# Mutating an antibody Fv against an FeS cluster biogenesis protein

The target was an FeS cluster biogenesis domain-containing protein from Bacillaceae, and the binder was an antibody Fv.

Target: MKVHFTELAKDQLDSYYNEHQQQAGLQLLYDTDGCGCSVDGVFILTIQDEQEHVDMELSSNYRPVGIESRHAVFLDEEMTVDFLPKYQTFMLKSDQQIINPRMRFVSRRENDGEET

Starting design: VH: QVQLPESGPRLVKPSETLSLTCSVSGESIDYEYYSWTWIRQHPGKGLEWIGNINNFGFKLYSPSLKTRLTISIDTSKNQFYLRLNSATAADTAVYYCARQTFIVEDDTVHLFLMDVWGQGTTVTVSS VL: DIVMTQSPLSLPVTPGEPASISCRSSQSLVDSNGGNLLDWYLQKPGQSPQLLIYLVSNRFSGVPDRFSGSGSGTYFTLKISRVEAEDVGVYYCMQDYNNLYTFGQGTKVEIK

The predicted pose of the binder on its target:
């Protein structure tokens, strides 16, 4: 499985990593928060310490991307992460489908106050 | 009531850096569905969008200014900033900060609207 | 590189009469969902700009119903059915189609 980051997506993420002095890896997490039910999740793009169940790494043209292997069934073999400047958020897609047209970005803030 | 006062030097010498602060009051800028925007208005002319930034620091810059432009945000101070290097007389303008807000139409987000504006500050680039 | 062209650039009006302002884009503003990404702003004398109309025809909160917008593709119109003295100022169209926000050059509405 591969993820291609567009130049625009890489530029935005680089800016975030540099300004916040982040070291955590990229992850695509299947977020079911808000319903607690089994059928109603979306992928989010995260920069945070690896979750206990993140056990698979996708190759990319940017940074490695961690996922939970049980969620790979909801993804495609080759995917693209793009940044949507108008919405200031990401999109996850493949040649066959749009997996998440407005993929939320979630990042754990540093407690040392650099971001505030 | 949300307010967006602009502040900074009113006179900038050519080749120096133009620097402005927008101080947001009445709400937190640490909200992912707002974007914080700089717009300018040249003397006797129309509006020109400069760029924007969100609470995570994701930015979009006008291509004509991108090489000289830095927009930054400090959520702990509830402020965002404009820095324009190598100022020229063509940068003389009234500078506005504005909030871009998210309008949800049906089941999708369709646009960001500039719904709250500051009062503007005049910056003159002159020797 | 979308160019927004407004007409007229100056519009003297008589209170109680209708007014019409046009806005033309150098390319279509229709997005993949069929929406036309065109907004209108008003800058009253001595004030900051304010949002008036979004997505061609939707009035922003508090905007009187004498303001209406129409159009599609590359040609858009703002109409004021009965001009009031408080409607004077500079009207701007703005596109937000192509990852940028481009304003027209403005139409100054003033009482003649």
């Amino acid at each position: 499985m591969k993820v291609h980051f567009t130049e625009l997506a890489k530029d935005q993420l680089d800016s975030y990593y540099n300004e916040h002095q982040q070291q955590a890896g990229l992850q695509l997490l299947y977020d079911t928060d808000g319903c607690g039910c089994s059928v109603d999740g979306v992928f989010i793009l995260t920069i945070q310490d690896e979750q206990e169940h993140v056990d698979m790494e996708l190759s990319s043209n940017y940074r490695p991307v961690g996922i939970e292997s049980r969620h790979a069934v909801f993804l495609d073999e080759e995917m693209t992460v793009d940044f949507l400047p108008k919405y200031q958020t990401f999109m996850l897609k493949s040649d066959q489908q749009i997996i998440n047209p407005r993929m939320r970005f979630v990042s754990r803030r540093e407690n040392d106050g650099e971001e505030t | 009531q949300v307010q967006l006062p602009e502040s900074g030097p009113r006179l900038v010498k050519p080749s120096e850096t133009l620097s402005l602060t927008c101080s947001v009051s009445g709400e937190s800028i640490d909200y992912e569905y707002y974007s914080w925007t700089w717009i300018r208005q040249h003397p006797g002319k129309g509006l020109e969008w400069i760029g924007n930034i969100n609470n995570f620091g994701f930015k979009l810059y006008s291509p004509s200014l991108k090489t000289r432009l830095t927009i930054s945000i400090d959520t702990s101070k509830n402020q965002f900033y404009l820095r324009l290097n190598s100022a020229t007389a063509a940068d003389t303008a009234v500078y506005y900060c504005a909030r871009q807000t998210f309008i949800v139409e049906d089941d999708t987000v369709h646009l960001f609207l500039m719904d709250v504006w500051g009062q503007g500050t005049t910056v003159t680039v002159s020797s | 590189d979308i160019v927004m062209t407004q007409s007229p650039l100056s519009l003297p009006v008589t209170p109680g009469e209708p007014a019409s302002i046009s806005c033309r884009s150098s390319q279509s503003l229709v997005d993949s969902n069929g929406g036309n990404l065109l907004d209108w702003y008003l800058q009253k004398p001595g004030q900051s700009p304010q949002l008036l109309i979004y997505l061609v025809s939707n009035r922003f909160s508090g905007v009187p119903d004498r303001f209406s917008g129409s159009g599609s593709g590359t040609y858009f119109t703002l109409k004021i059915s009965r001009v009031e003295a408080e409607d004077v100022g500079v009207y701007y169209c703005m596109q937000d189609y192509n990852n940028l926000y481009t304003f027209g050059q403005g139409t100054k509405v003033e009482i003649k």

Numbering runs sequentially along each chain. Structures and outcomes alike were computed, so every verdict is a prediction rather than an assay result. The starting design had no reliably modelled position on the target. It served as the first incumbent, the running best on which each mutant was built and against which it was judged.

## 1. Heavy-chain K59Q/V109D

K59Q/V109D was predicted to weaken binding. It removed a positive charge from CDR-H2 and added a negative one to CDR-H3. Neither design docked convincingly, so contacts could not explain the decline, and the mutant was dropped.

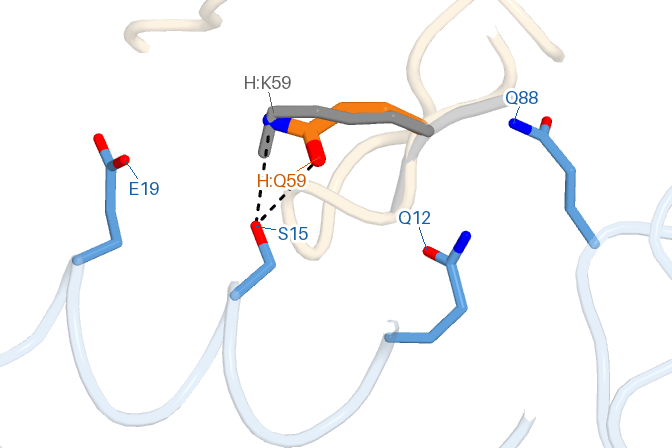
Heavy-chain K59Q with target Q12, S15, E19 and Q88; close-ups show old side chains in gray, new ones in orange and target residues in blue. Here and below, any dashes link polar atoms that lie close in one sampled model; the discussion ignores those that don't recur across predictions.

## 2. Heavy-chain S35L/K59T

The S35L/K59T mutant was expected to be a weaker binder. A small CDR-H1 hydroxyl gave way to a hydrophobic side chain, and CDR-H2 lost its lysine. With placement still uncertain, neither mutation could be blamed, and neither was kept.

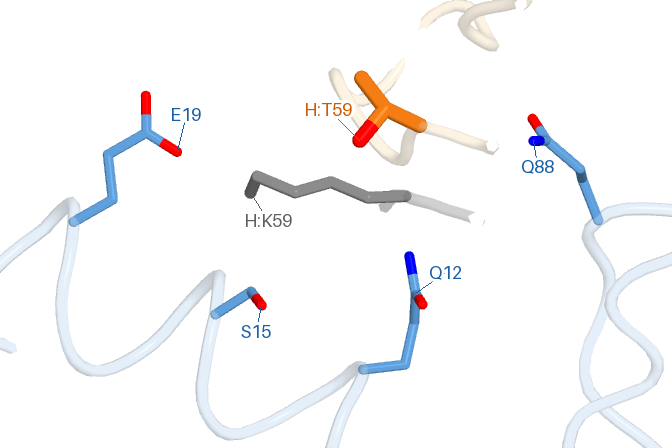
Heavy-chain K59T with target Q12, S15, E19 and Q88.

## 3. Light-chain L37E/N99W

L37E/N99W left predicted binding about the same. An acid in CDR-L1 and a large aromatic in CDR-L3 produced no settled interface, and the starting design remained the incumbent.

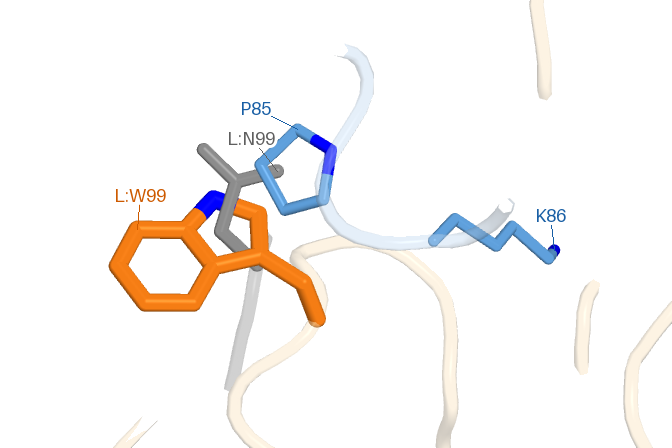
Light-chain N99W with target P85 and K86.

## 4. Heavy-chain H110D

H110D was predicted to strengthen binding. The Fv now took a defined position, with the new CDR-H3 aspartate resting against target Y87 and forming a salt bridge with target R102. A carboxylate complements arginine as histidine cannot, which plausibly helped the complex settle. This mutant became the incumbent.

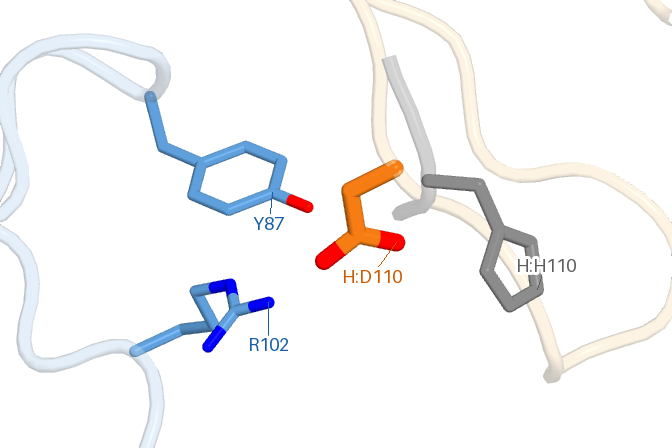
Heavy-chain H110D with target Y87 and R102.

## 5. Heavy-chain K59N, light-chain N98D

Predicted binding hardly moved with K59N/N98D. Heavy-chain position 59 kept its backbone hydrogen bond to target Q12 but lost its salt bridge to target E19. In CDR-L3, D98 grazed target K86, where asparagine had made no lasting contact. Either the salt bridge mattered little or the changes offset each other. The incumbent stayed.

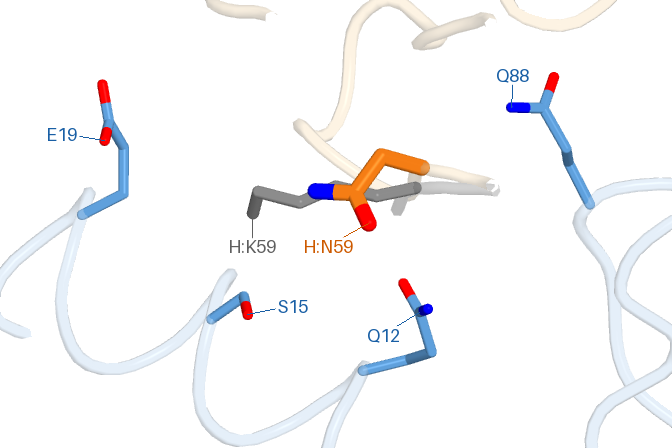
Heavy-chain K59N with target Q12, S15, E19 and Q88.

## 6. Heavy-chain F58A

F58A was expected to bind about as well as the incumbent. The CDR-H2 phenylalanine had lain against target Q12, L13, F83, F90 and F105, a largely hydrophobic patch. Alanine gave up that packing but kept the backbone hydrogen bond to target Q88 and nestled against that residue.

Heavy-chain F56 left target S107 for Q12 and F90, and heavy-chain N54 gained a hydrogen bond to the target Q88 backbone. These shifts may have compensated, although heavy-chain K59 lost its bond to target Q12 and light-chain N99 left target P85. The mutation was not retained.

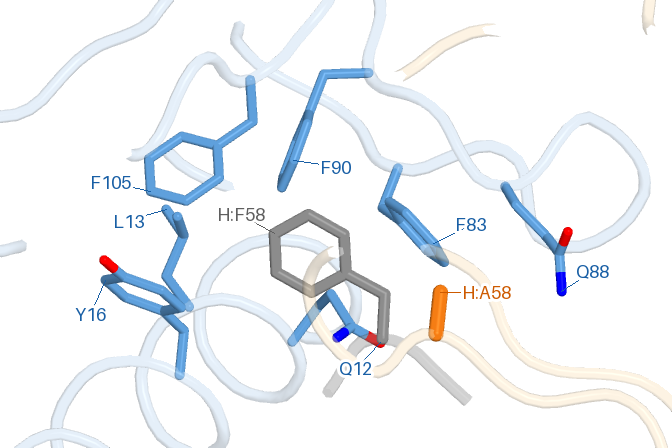
Heavy-chain F58A with target Q12, L13, Y16, F83, Q88, F90 and F105.

## 7. Heavy-chain L60P, light-chain D96E

L60P/D96E was predicted to weaken binding sharply. Heavy-chain L60 had leaned on target P85, and light-chain D96 had made a backbone hydrogen bond to target K86. The mutant could not be placed reliably and was discarded. Proline may have distorted CDR-H2, or the longer acid may have crowded CDR-L3.

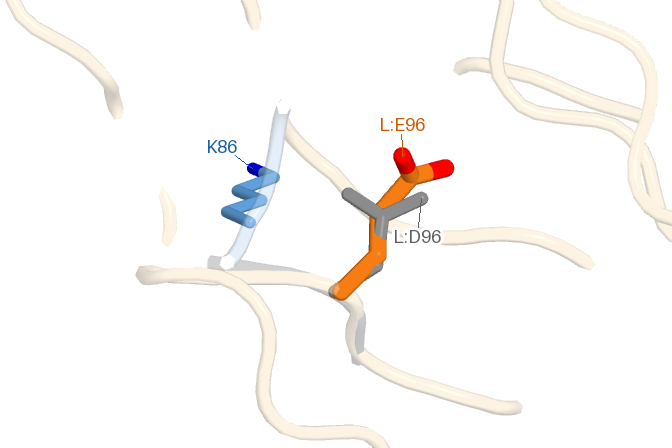
Light-chain D96E with target K86, the mutant laid onto the incumbent's pose.

## 8. Heavy-chain Y33R, light-chain Y101L

Y33R/Y101L made no appreciable difference to predicted binding. Heavy-chain Y33 in CDR-H1 had only brushed target R104, and light-chain Y101 in CDR-L3 had only brushed target K86. Neither replacement held a contact, suggesting that these rings contributed little in this pose. Both tyrosines were kept.

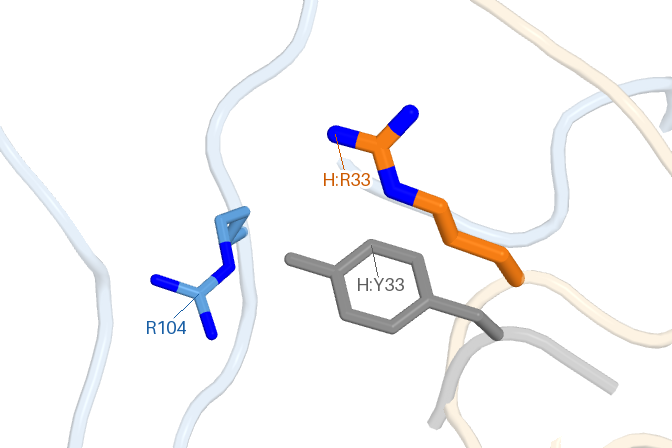
Heavy-chain Y33R with target R104.

## 9. Heavy-chain F58I, light-chain Y97W

The F58I/Y97W mutant was expected to be a much weaker binder. Heavy-chain F58 had covered the hydrophobic patch, while light-chain Y97 had skimmed target K86; afterwards no dependable pose remained. Since alanine was tolerated at position 58, losing the ring alone seemed an insufficient explanation. Isoleucine's branching near the backbone or tryptophan's bulk might have been responsible. The incumbent stood.

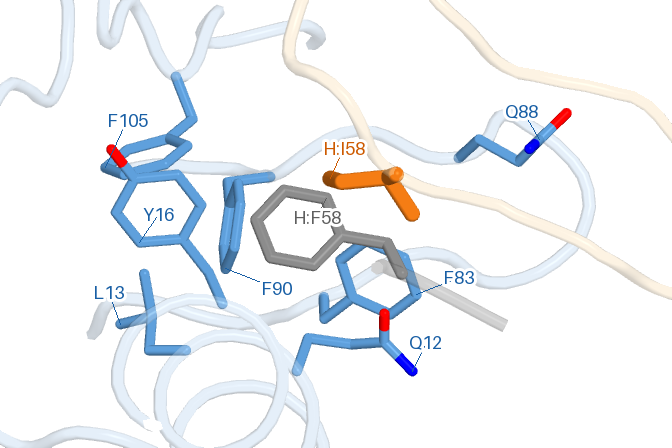
Heavy-chain F58I with target Q12, L13, Y16, F83, Q88, F90 and F105.

## 10. Heavy-chain N52Q/N54L

A large loss of binding was predicted for N52Q/N54L. In CDR-H2, N52 had hydrogen-bonded to target Q88, and N54 had lain at that residue's edge. Lengthening one amide and making the other hydrophobic may have spoiled a close polar fit. The mutant lost its defined position and was set aside.

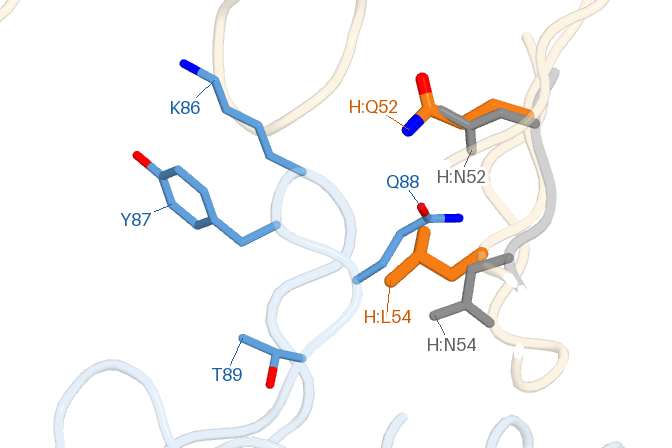
Heavy-chain N52Q/N54L with target K86, Y87, Q88 and T89, the mutant laid onto the incumbent's pose.

## 11. Light-chain N98Q/N99D

N98Q/N99D was expected to give a stronger binder. In CDR-L3, Q98 just reached target K86, which N98 had not steadily contacted, and D99 sat against target P85 as N99 had. These small differences did not fully explain the gain, though added negative charge near the target lysine may have helped. Both mutations joined heavy-chain H110D in the incumbent.

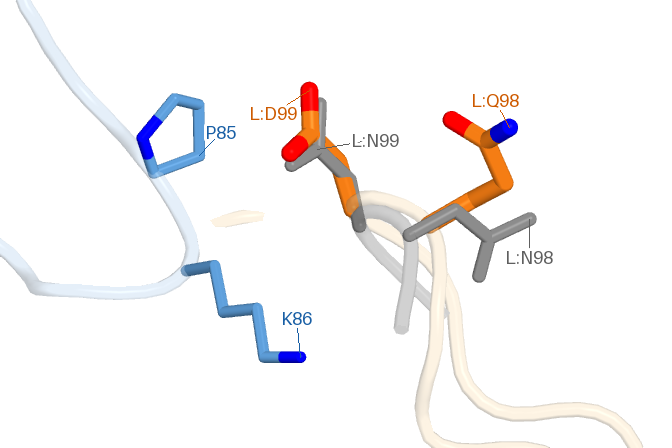
Light-chain N98Q/N99D with target P85 and K86.

## 12. Heavy-chain F58L/D110N

F58L/D110N was predicted to weaken binding greatly. F58 had rested on target Q12, F83, F90 and F105, and D110 had engaged target Y87 and R102. The mutant no longer docked convincingly. Neutral asparagine cannot form the salt bridge to R102, a plausible cause, though the pairing left leucine's part unresolved. It was not kept.

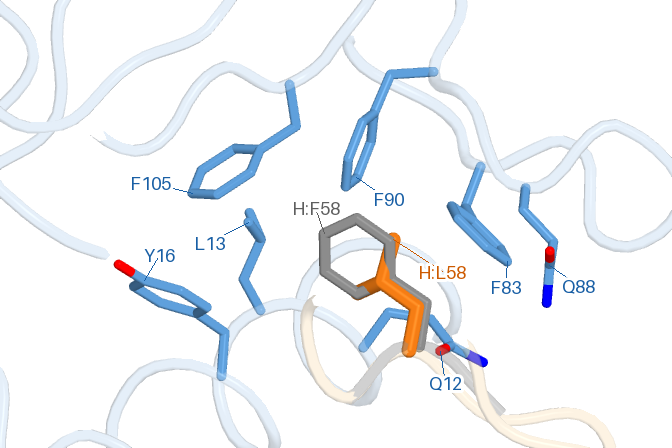
Heavy-chain F58L with target Q12, L13, Y16, F83, Q88, F90 and F105, the mutant laid onto the incumbent's pose.

## 13. Heavy-chain F58T/D110W

With F58T/D110W, the Fv was expected to be a far weaker binder. Polar threonine replaced the ring on the hydrophobic patch, and bulky, uncharged tryptophan replaced the partner of target R102. Either could have cost the mutant its defined pose. The incumbent was unchanged.

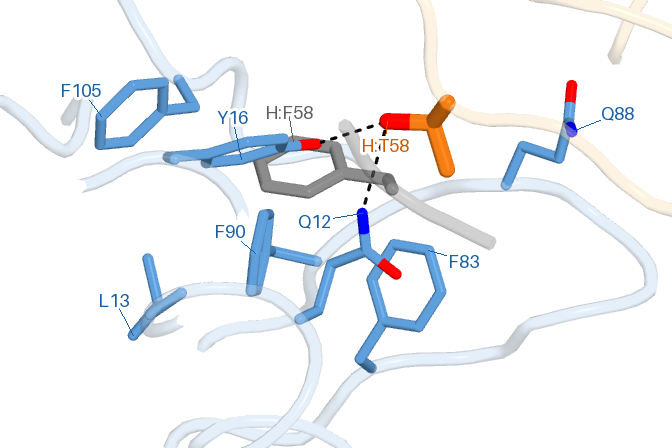
Heavy-chain F58T with target Q12, L13, Y16, F83, Q88, F90 and F105.

## 14. Heavy-chain F58L/L60G

F58L/L60G was predicted to strengthen binding. The pose shifted, with L58 covering target Q12, F83, F90 and F105, as phenylalanine had, and also reaching target Q88. Where L60 had pressed on target P85, glycine made only glancing contact with target P85, K86 and Q88.

Heavy-chain N52 and framework W49 now packed against target K86, and N52 hydrogen-bonded to its backbone. Removing the side chain at position 60 may have allowed this approach, although neither mutation was tested alone. Heavy-chain D110 lost its contacts with target Y87 and R102, so that salt bridge appeared dispensable in the new pose. The mutant became the incumbent.

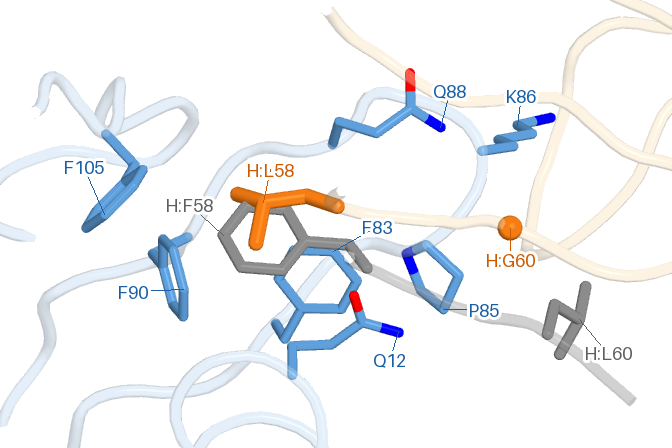
Heavy-chain F58L/L60G with target Q12, F83, P85, K86, Q88, F90 and F105.

## 15. Light-chain L37F

L37F was expected to make a weaker binder. The CDR-L1 leucine had grazed target Y87, whereas phenylalanine pressed against target K86. Heavy-chain W49 and N52 lost their packing on that lysine, and heavy-chain F56 left target Y16.

Heavy-chain D110 regained its salt bridge to target R102 and made a backbone hydrogen bond to target Y87, while heavy-chain E32 packed against target R104. These gains apparently did not repay the disruption around K86, and leucine was kept.

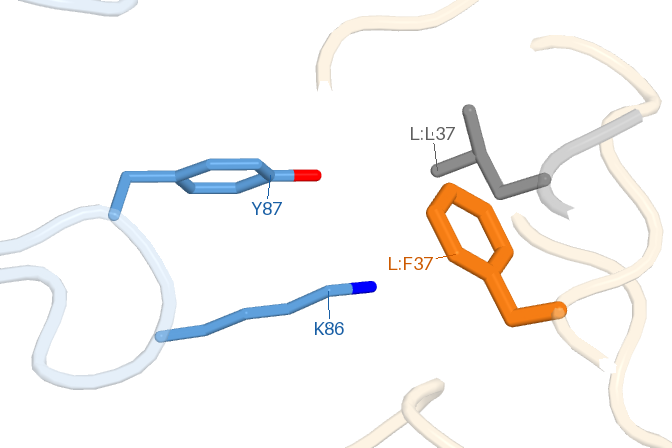
Light-chain L37F with target K86 and Y87.

## 16. Heavy-chain G60Y

G60Y was predicted to weaken binding severely. Glycine had sat close to target P85, K86 and Q88, and with tyrosine the Fv had no reliable placement. Leucine had fitted here in the earlier pose, but the shifted one probably left no room for a large ring. Glycine stayed.

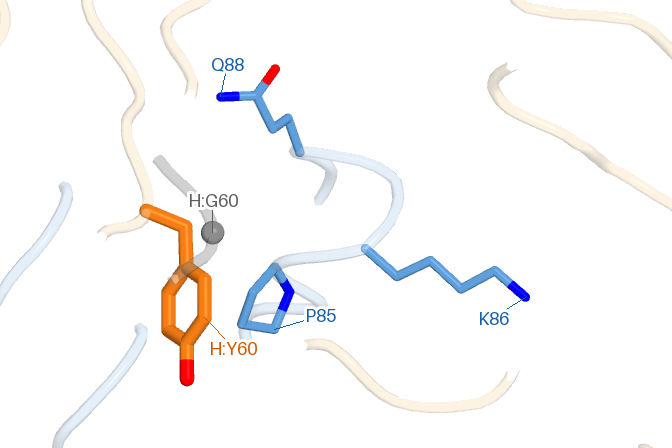
Heavy-chain G60Y with target P85, K86 and Q88.

## The final design and what the target wants

Mutant 14 was the best overall, carrying heavy-chain F58L/L60G/H110D and light-chain N98Q/N99D. It was expected to be a far stronger binder than the starting design, with moderate confidence in the modelled interface.

Final design: VH: QVQLPESGPRLVKPSETLSLTCSVSGESIDYEYYSWTWIRQHPGKGLEWIGNINNFGLKGYSPSLKTRLTISIDTSKNQFYLRLNSATAADTAVYYCARQTFIVEDDTVDLFLMDVWGQGTTVTVSS VL: DIVMTQSPLSLPVTPGEPASISCRSSQSLVDSNGGNLLDWYLQKPGQSPQLLIYLVSNRFSGVPDRFSGSGSGTYFTLKISRVEAEDVGVYYCMQDYQDLYTFGQGTKVEIK

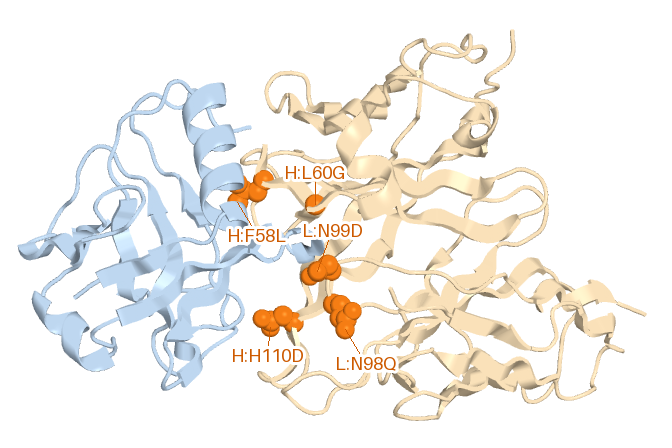
The whole final complex, with the target in pale blue, the binder in pale orange and side chains that differ from the start as orange spheres.

The predictions favored a close fit around target K86, Y87 and Q88. Light-chain D96 supplied an acid for K86 and hydrogen-bonded to Y87, while light-chain Y97, Q98 and L100 made backbone hydrogen bonds to K86. Heavy-chain W49 and light-chain Y101 set aromatic rings against that lysine, and heavy-chain F112 rested on Y87. Small polar side chains, heavy-chain S35, N52 and N54, met Q88.

Nonpolar side chains suited the neighboring target surface, with heavy-chain L58 on F83, F90 and F105, and heavy-chain F56 on Y16 and F105 through S107. Leucine, paired with glycine at heavy-chain position 60, was the favored choice, although alanine at 58 had been tolerated earlier.

Complementary charges lined the edges: heavy-chain E32 met target R104, and heavy-chain K59 met target E19. An aspartate at heavy-chain position 110 helped establish the first pose, but its salt bridge to target R102 was absent from the final one.

The predictions argued against crowding target K86, particularly with aromatic rings at heavy-chain position 60 or light-chain position 37. Replacing heavy-chain N52 and N54 together was also disfavored, as, on less direct evidence from double mutants, was removing the charge from heavy-chain D110 in the earlier pose.